# Minibinder variants against an archaeal dCTP deaminase

The target is an archaeal deoxycytidine triphosphate deaminase. Its binding site combines an exposed strand, a short helix and neighboring loops rich in arginine. The binder is a 77-residue minibinder. All structures and binding effects here come from computation and would need testing at the bench.

Target sequence: MKAIKKKEIAVTPFVPACVGPCSVDMHLGNDFKVFVNEKGTKEVKDAPDAIGLGAFRRVVLKDSDFLSLKPGELVLGVTKERIRISKRYCATIDGRSRFARAGLLVHVSSSLIQPNCDNVQVLEIANLSPFTLKLKPGLRVCQVVFHTLTSPAEYKGGFRLQKRP

Starting binder: GPPPKYELAIERVIDPDDGRPMEVVELRSIKTGKLVAHAKIRLDPGDIDADEILSFEIVDPSKTEANLFFERLPVLN

Modelled complex:
């Protein structure tokens, strides 16, 4: 609360009921990249474009819609919340282990939020269950834990200002 | 693999009784649309793994798929 009031940390949208002592709950957003089914073999290379982003189609859902995942489907998503932190903070992300036990894998692409970042968290969402899974935007998927740094620092990498998956 | 026979819908809502967040989980037959089982799970803000089953009901106990529903809920392990 004090860091948010002093604008060292901004959570957008900010919902006080989702704030713990040192954490903020994060929820499934509305913007997805759905895998476009292409048959055949793709080579996996050790390069930034090893799996082409052109293999996905963008889908934007209303809060009242369900994301439908058939068994074996993978989609990319984003958290609803955007997190901005100053040079004085970093953060870590804790996922929900119970989803994995049900065969719903929600992976957060980067579990460390670097100082001086303003971004959303990208989610890899896979259904390894035998069911069709229907997920509504607003599901709690992870939480962010904030850490004060002893000395200011900043991250200048390519994902600092990411707003989409 | 075989085509799915069931769908599992998960939604976060606010419990009208106490104003706290919870998840509503429903297992339905894809073929008939009938509800097979449902659960409500309490969510504690700021503690991602401290979920608690508030209720669980198997609507048709003759369906073995209700056991799959229970085993797929991550709160009981």

In the starting model, the binder's first strand pairs with target T132, K134 and K136. Binder E23 and D51 form salt bridges to target arginines, while binder I48 nestles against target R96 and R140. Substitutions always refer to the binder, and each design is built on the current lead, initially this starting sequence.

## Around the target's arginines

The I48V variant is predicted to bind about as well as the current lead. In this binder loop, isoleucine contacts target G95, R96, R140, C142 and Q143. Valine loses G95 but keeps the rest, including the backbone hydrogen bond to Q143, so a smaller branched side chain seems sufficient. I48 stays.

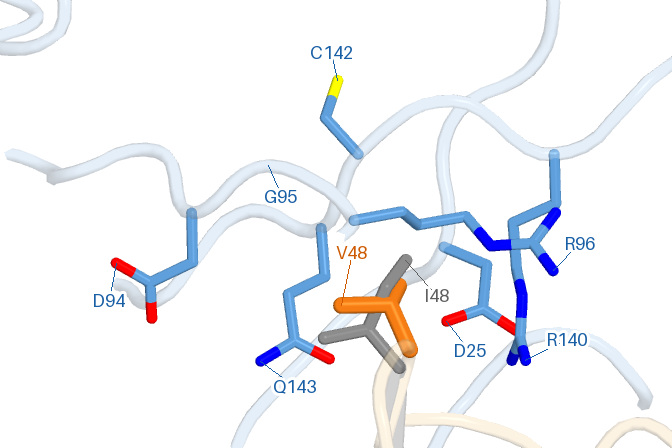
I48V near target G95, R96, R140, C142 and Q143, with the old side chain gray, the new one orange and target residues blue. These views use one predicted model apiece and draw its polar contacts as dashes; the discussion ignores those that don't recur across predictions.

The E71W variant is predicted to bind the target far worse. E71, in the binder's helix, only grazes target R101, and the tryptophan variant cannot be placed reliably on the target. Added bulk or lost negative charge could matter, but so slight a contact does not explain so large a decline.

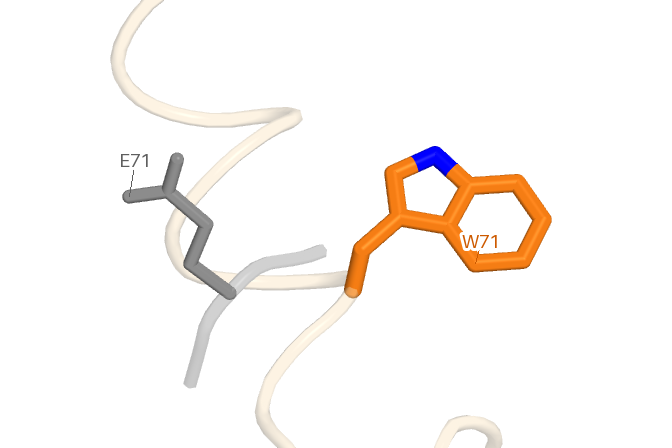
E71W, with no target residue close enough to be drawn.

Introduce E23R and the result is a large decline in predicted binding. From the binder's second strand, E23 forms a salt bridge with target R96 and rests against L139. The variant has no dependable bound model. Reversing the charge plausibly turns attraction to R96 into repulsion.

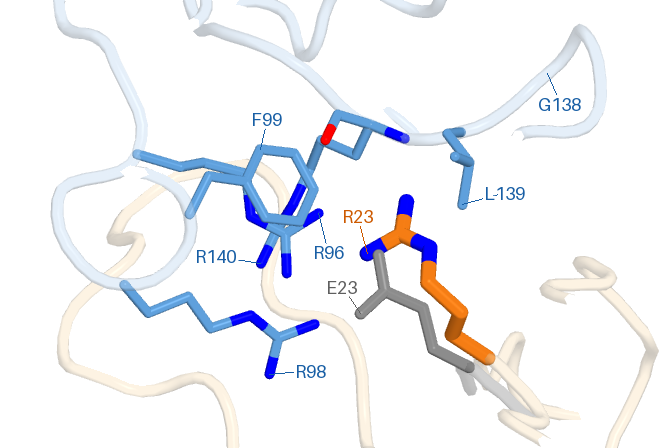
E23R laid onto the earlier design's pose, near target R96, R98, L139 and R140.

Once A9G/I48K is introduced, the binder becomes much weaker in the prediction. Binder A9 normally touches target F66, and I48 lies against target R96 and R140; the variant finds no convincing placement. Glycine may loosen the first strand, and lysine may repel the arginines, but their effects cannot be separated.

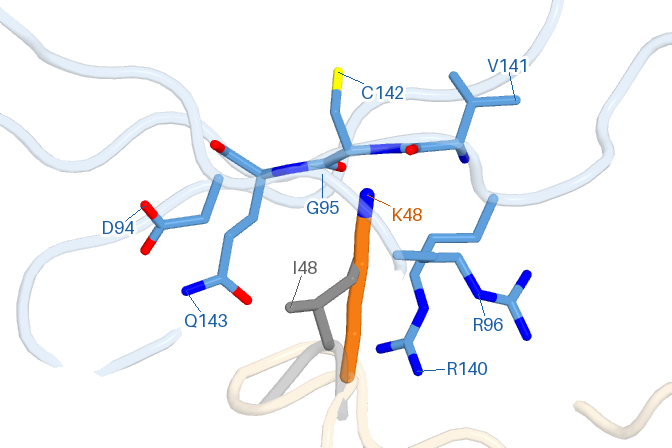
I48K laid onto the earlier design's pose, near target R96, R140, C142 and Q143.

## The binder's helix

Given R72F, the variant is expected to roughly equal the current lead. Both arginine and phenylalanine lie against target A102 and F131. This nonpolar patch appears to accept either arginine's hydrocarbon stem or an aromatic ring. The starting sequence remains the lead.

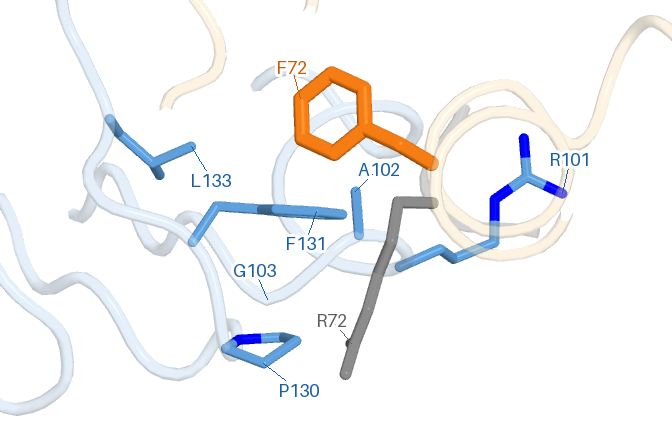
R72F near target R101, A102, P130 and F131.

Set against the current lead, the P74F variant binds tighter in the model. Proline contacts target R98, whereas phenylalanine only brushes it, so the local contact does not explain the gain. Elsewhere, binder I10 reaches target F99, binder F69 meets target A102, and binder D47 gains a backbone hydrogen bond to target R140, while binder L8 and D51 lose some packing. Removing proline may let the helix settle differently. P74F is carried forward.

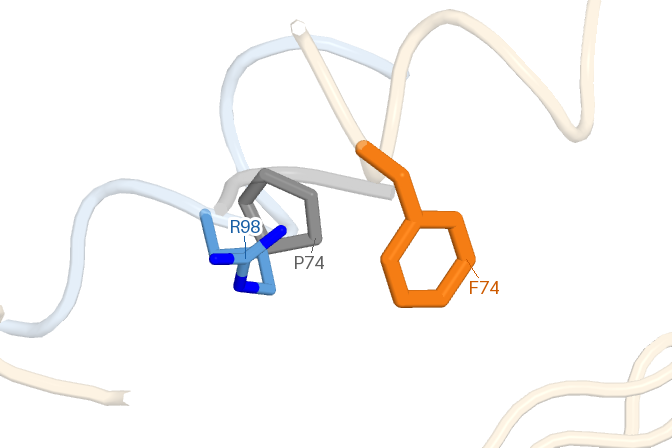
P74F beside target R98, with the old binder laid onto the new pose.

The A9Q/F69Y variant is predicted to bind about equally well. On the first strand, glutamine keeps alanine's contact with target F66 and adds K134. In the helix, tyrosine retains target F131 but trades A102 and S129 for P130. The contacts seem to be redistributed without net benefit, and neither substitution is kept.

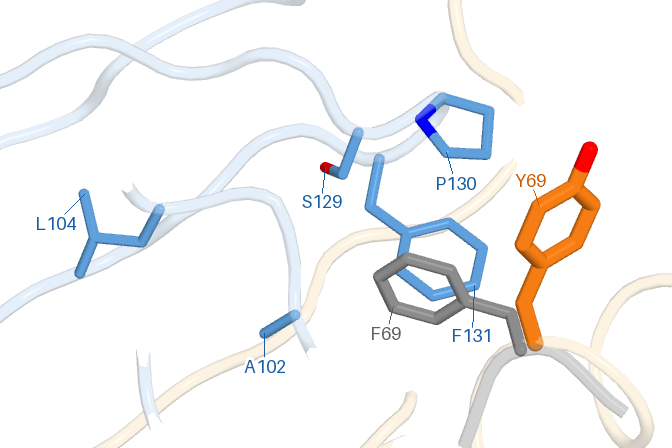
F69Y near target A102, S129, P130 and F131.

## The binder's loop and paired strand

Introduce G46D/I48D and computed binding declines. G46 makes backbone hydrogen bonds to target S23 and D25; its replacement touches target P21 instead. Binder D48 gains salt bridges to target R96 and R140 and a hydrogen bond to S97, but gives up G95, C142 and Q143. Neighboring binder D47 also loses backbone hydrogen bonds. Matching charges apparently cannot repay the loss of the loop's close fit, and the pair is dropped.

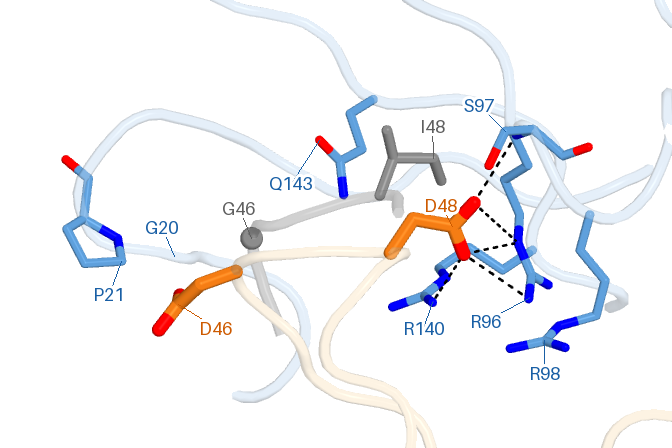
G46D/I48D near target P21, R96, S97, R140 and Q143.

With E11Q/R12K introduced, the modelled binder becomes neither tighter nor weaker. Glutamine replaces the salt bridge to target K136 with a hydrogen bond and also contacts F66. Lysine only skims target H27, G138 and L139, where arginine sits closely. This end of the first strand seems tolerant, and the lead is unchanged.

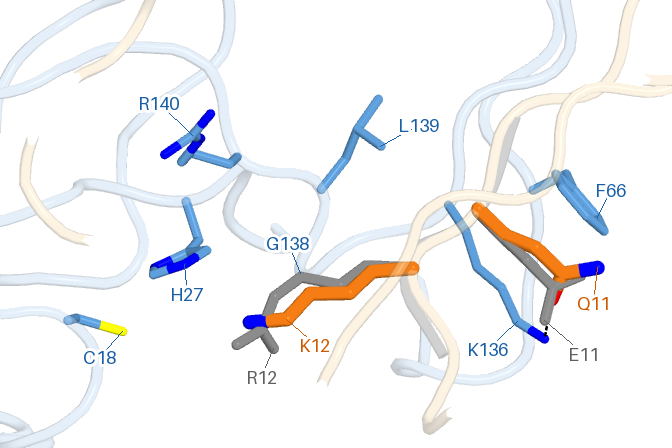
E11Q/R12K near target H27, F66, K136, G138 and L139.

## Facing the target's helix

Given L73I, the design is expected to match the current lead. Both helix residues make a backbone hydrogen bond to target R98 and contact F99 and A102. Isoleucine adds packing against R98, while binder R12 loses target L139, among other shifts. The two isomers appear interchangeable here, and L73 stays in the lead.

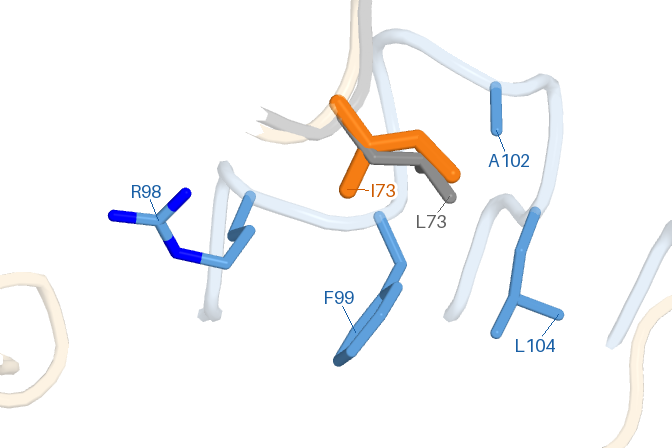
L73I near target R98, F99, A102 and L104.

Compared with the current lead, V25Y gives tighter predicted binding. Valine, on the binder's second strand, has no consistent target contact, but tyrosine reaches target R98. An aromatic ring can lie favorably along an arginine, which may account for the gain. Binder L8, I41 and D49 also gain packing with target L133, R98 and S97, respectively. V25Y joins P74F in the lead.

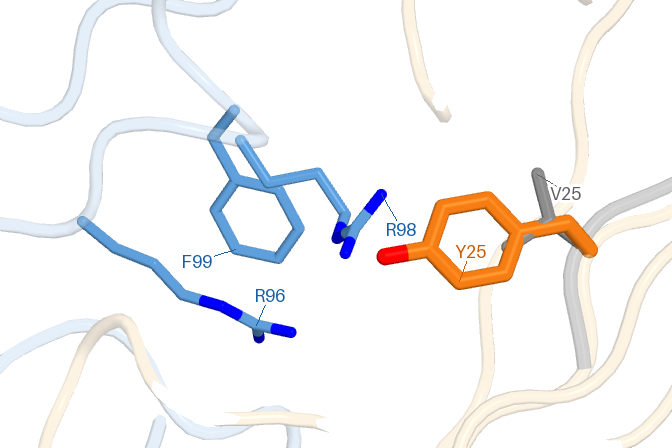
V25Y near target R96, R98 and F99.

## Across the binder's sheet and helix

The E11W variant binds about equally well, according to the prediction. Tryptophan gives up the salt bridge to target K136 but still lies against that lysine and adds F66, while binder R12 loses target L139. New nonpolar contact may offset the lost charge pair. E11 stays.

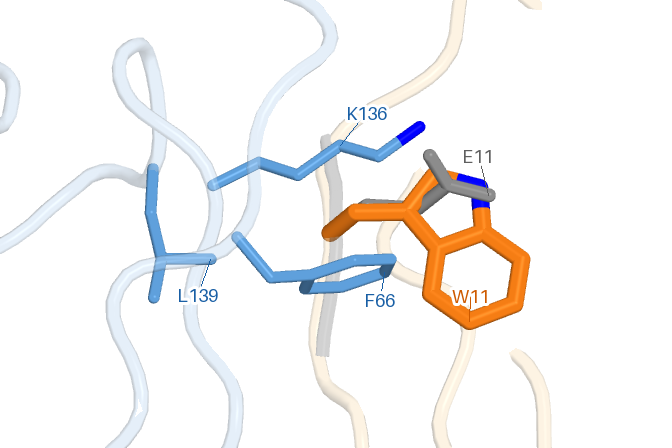
E11W near target F66, K136 and L139.

Introduce E11Y and there is no appreciable shift in computed binding. Like tryptophan, tyrosine contacts target F66 and K136 without the salt bridge, and binder R12 and D49 lose some packing. The smaller ring seems to make a similar trade and is not adopted.

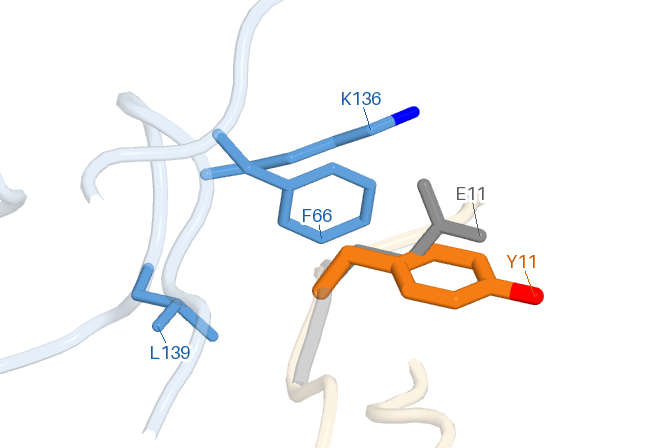
E11Y near target F66, K136 and L139.

Once E23M/A66L is introduced, the design becomes a far weaker predicted binder, with no reliable bound structure. Methionine cannot reproduce E23's salt bridge to target R96. Leucine adds bulk in the helix, where A66 only grazes target F131. Losing the acid would fit the E23R result, but either substitution could be responsible.

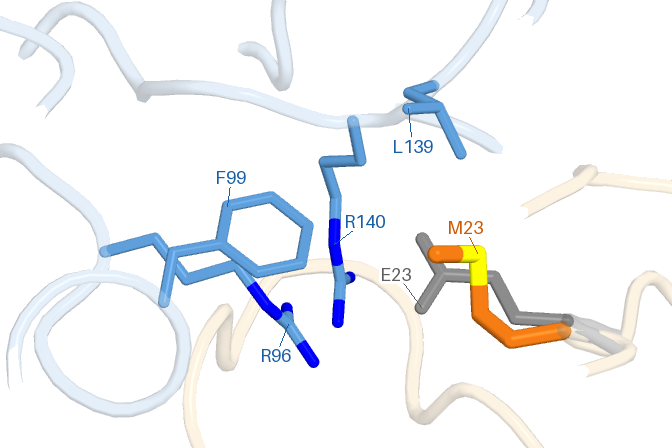
E23M near target R96, F99, L139 and R140.

## The end of the binder's helix

Given L73I/V75G, the variant is expected to surpass the current lead. Isoleucine keeps leucine's contact with target A102 and backbone hydrogen bond to R98, and adds packing against R98, which binder I41 loses. In the following loop, valine and glycine alike scarcely reach target R101. L73I alone is neutral before V25Y is present, and V75G is never tested alone, so neither can take the credit. Both are carried forward.

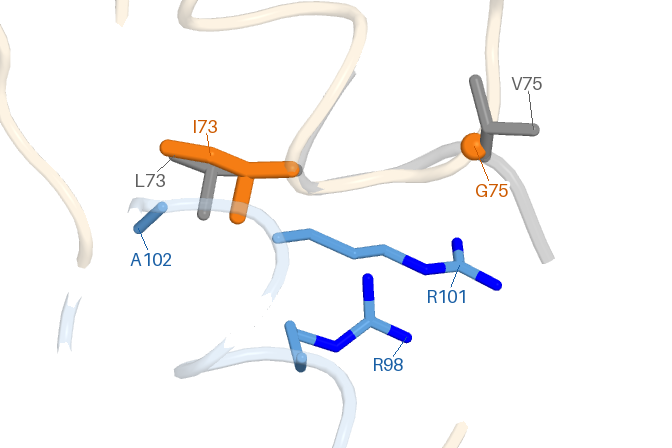
L73I/V75G near target R98, R101 and A102.

The I73N variant and the current lead bind about the same in the model. Asparagine keeps target A102 but loses the packing and hydrogen bond with R98. Binder F69 and F74 also lose contacts, while binder L8, I41 and A50 gain them, possibly in compensation. I73 stays.

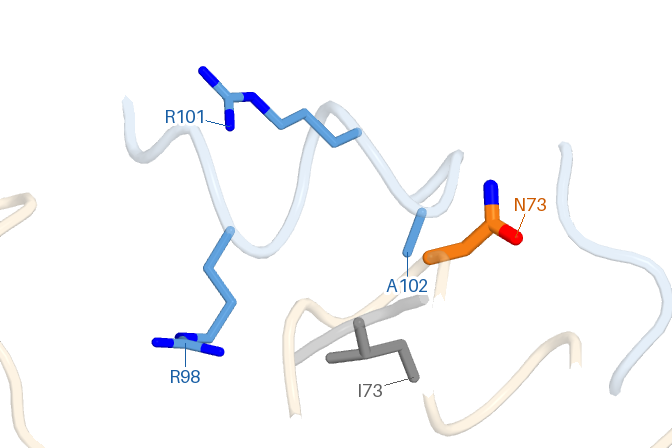
I73N near target R98, R101 and A102.

## Acidic residues on the binder's strands

The E11W variant of this newer lead is predicted to bind about equally well. Tryptophan again exchanges the salt bridge to target K136 for contact spanning F66 and K136. This time no contact is lost elsewhere, which supports a roughly even local trade. It is not kept.

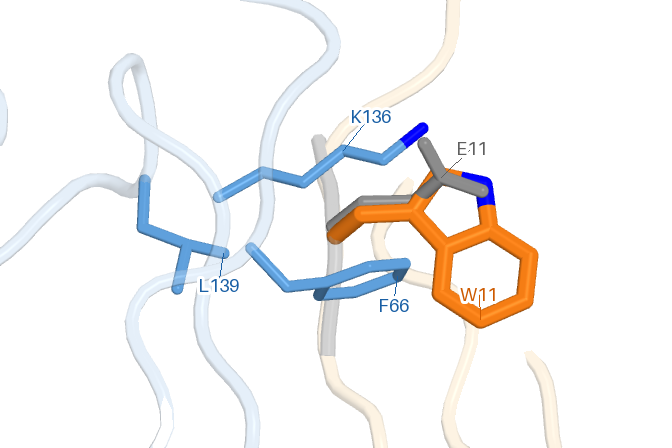
E11W beside target F66, K136 and L139.

Introduce E23D/D44R and predicted binding holds level. Aspartate keeps the salt bridge to target R96, though it no longer reaches L139. On the third strand, binder R44 retains D44's backbone hydrogen bond to target R140, which may explain why this charge reversal is tolerated. At binder position 23, charge appears to matter more than length. The lead is unchanged.

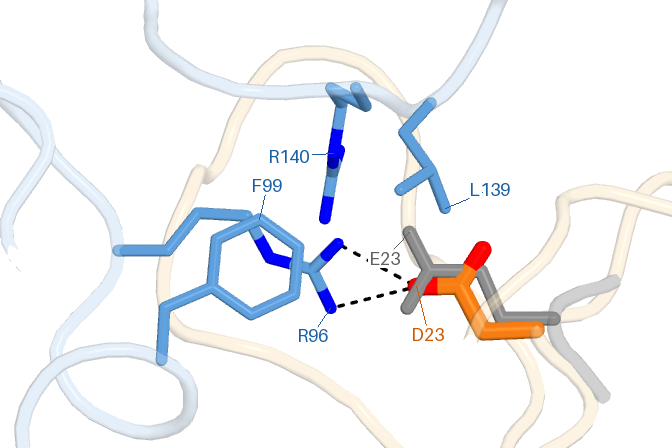
E23D near target R96, F99, L139 and R140.

## What the target wants

The best design overall carries V25Y/L73I/P74F/V75G and is predicted to bind far better than the start, with a confidently modelled interface.

Final binder: GPPPKYELAIERVIDPDDGRPMEVYELRSIKTGKLVAHAKIRLDPGDIDADEILSFEIVDPSKTEANLFFERIFGLN

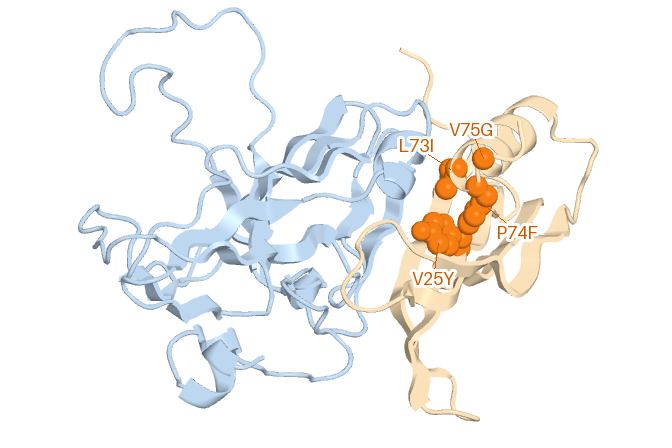
The final complex, with the target pale blue, the binder pale orange and side chains that differ from the start as orange spheres.

The predictions favor a binder strand whose Y6, L8 and I10 pair through the backbone with target T132, K134 and K136, laying hydrophobic side chains alongside. They also favor acids facing the target's arginines: glutamate or aspartate at binder position 23 for target R96, with binder D51 meeting target R98. The loop fares best with G46 and a branched nonpolar residue at 48, which preserve its backbone hydrogen bonds.

Near the target's helix, the favored binder residues are tyrosine at 25, phenylalanine at 74, and I73 together with G75, while F69 covers target A102 and F131. In the final model, binder I73 and F74 contact target R98, but Y25 is no longer a steady contact, so its benefit may be partly indirect. Binder positions 11, 72 and 73 tolerate varied chemistry.

The predictions argue against E23R and E71W, against both pairs that put a charge at binder position 48, and against E23M/A66L. Even on this positively charged site, added acids seem unhelpful when they disturb a closely fitted loop.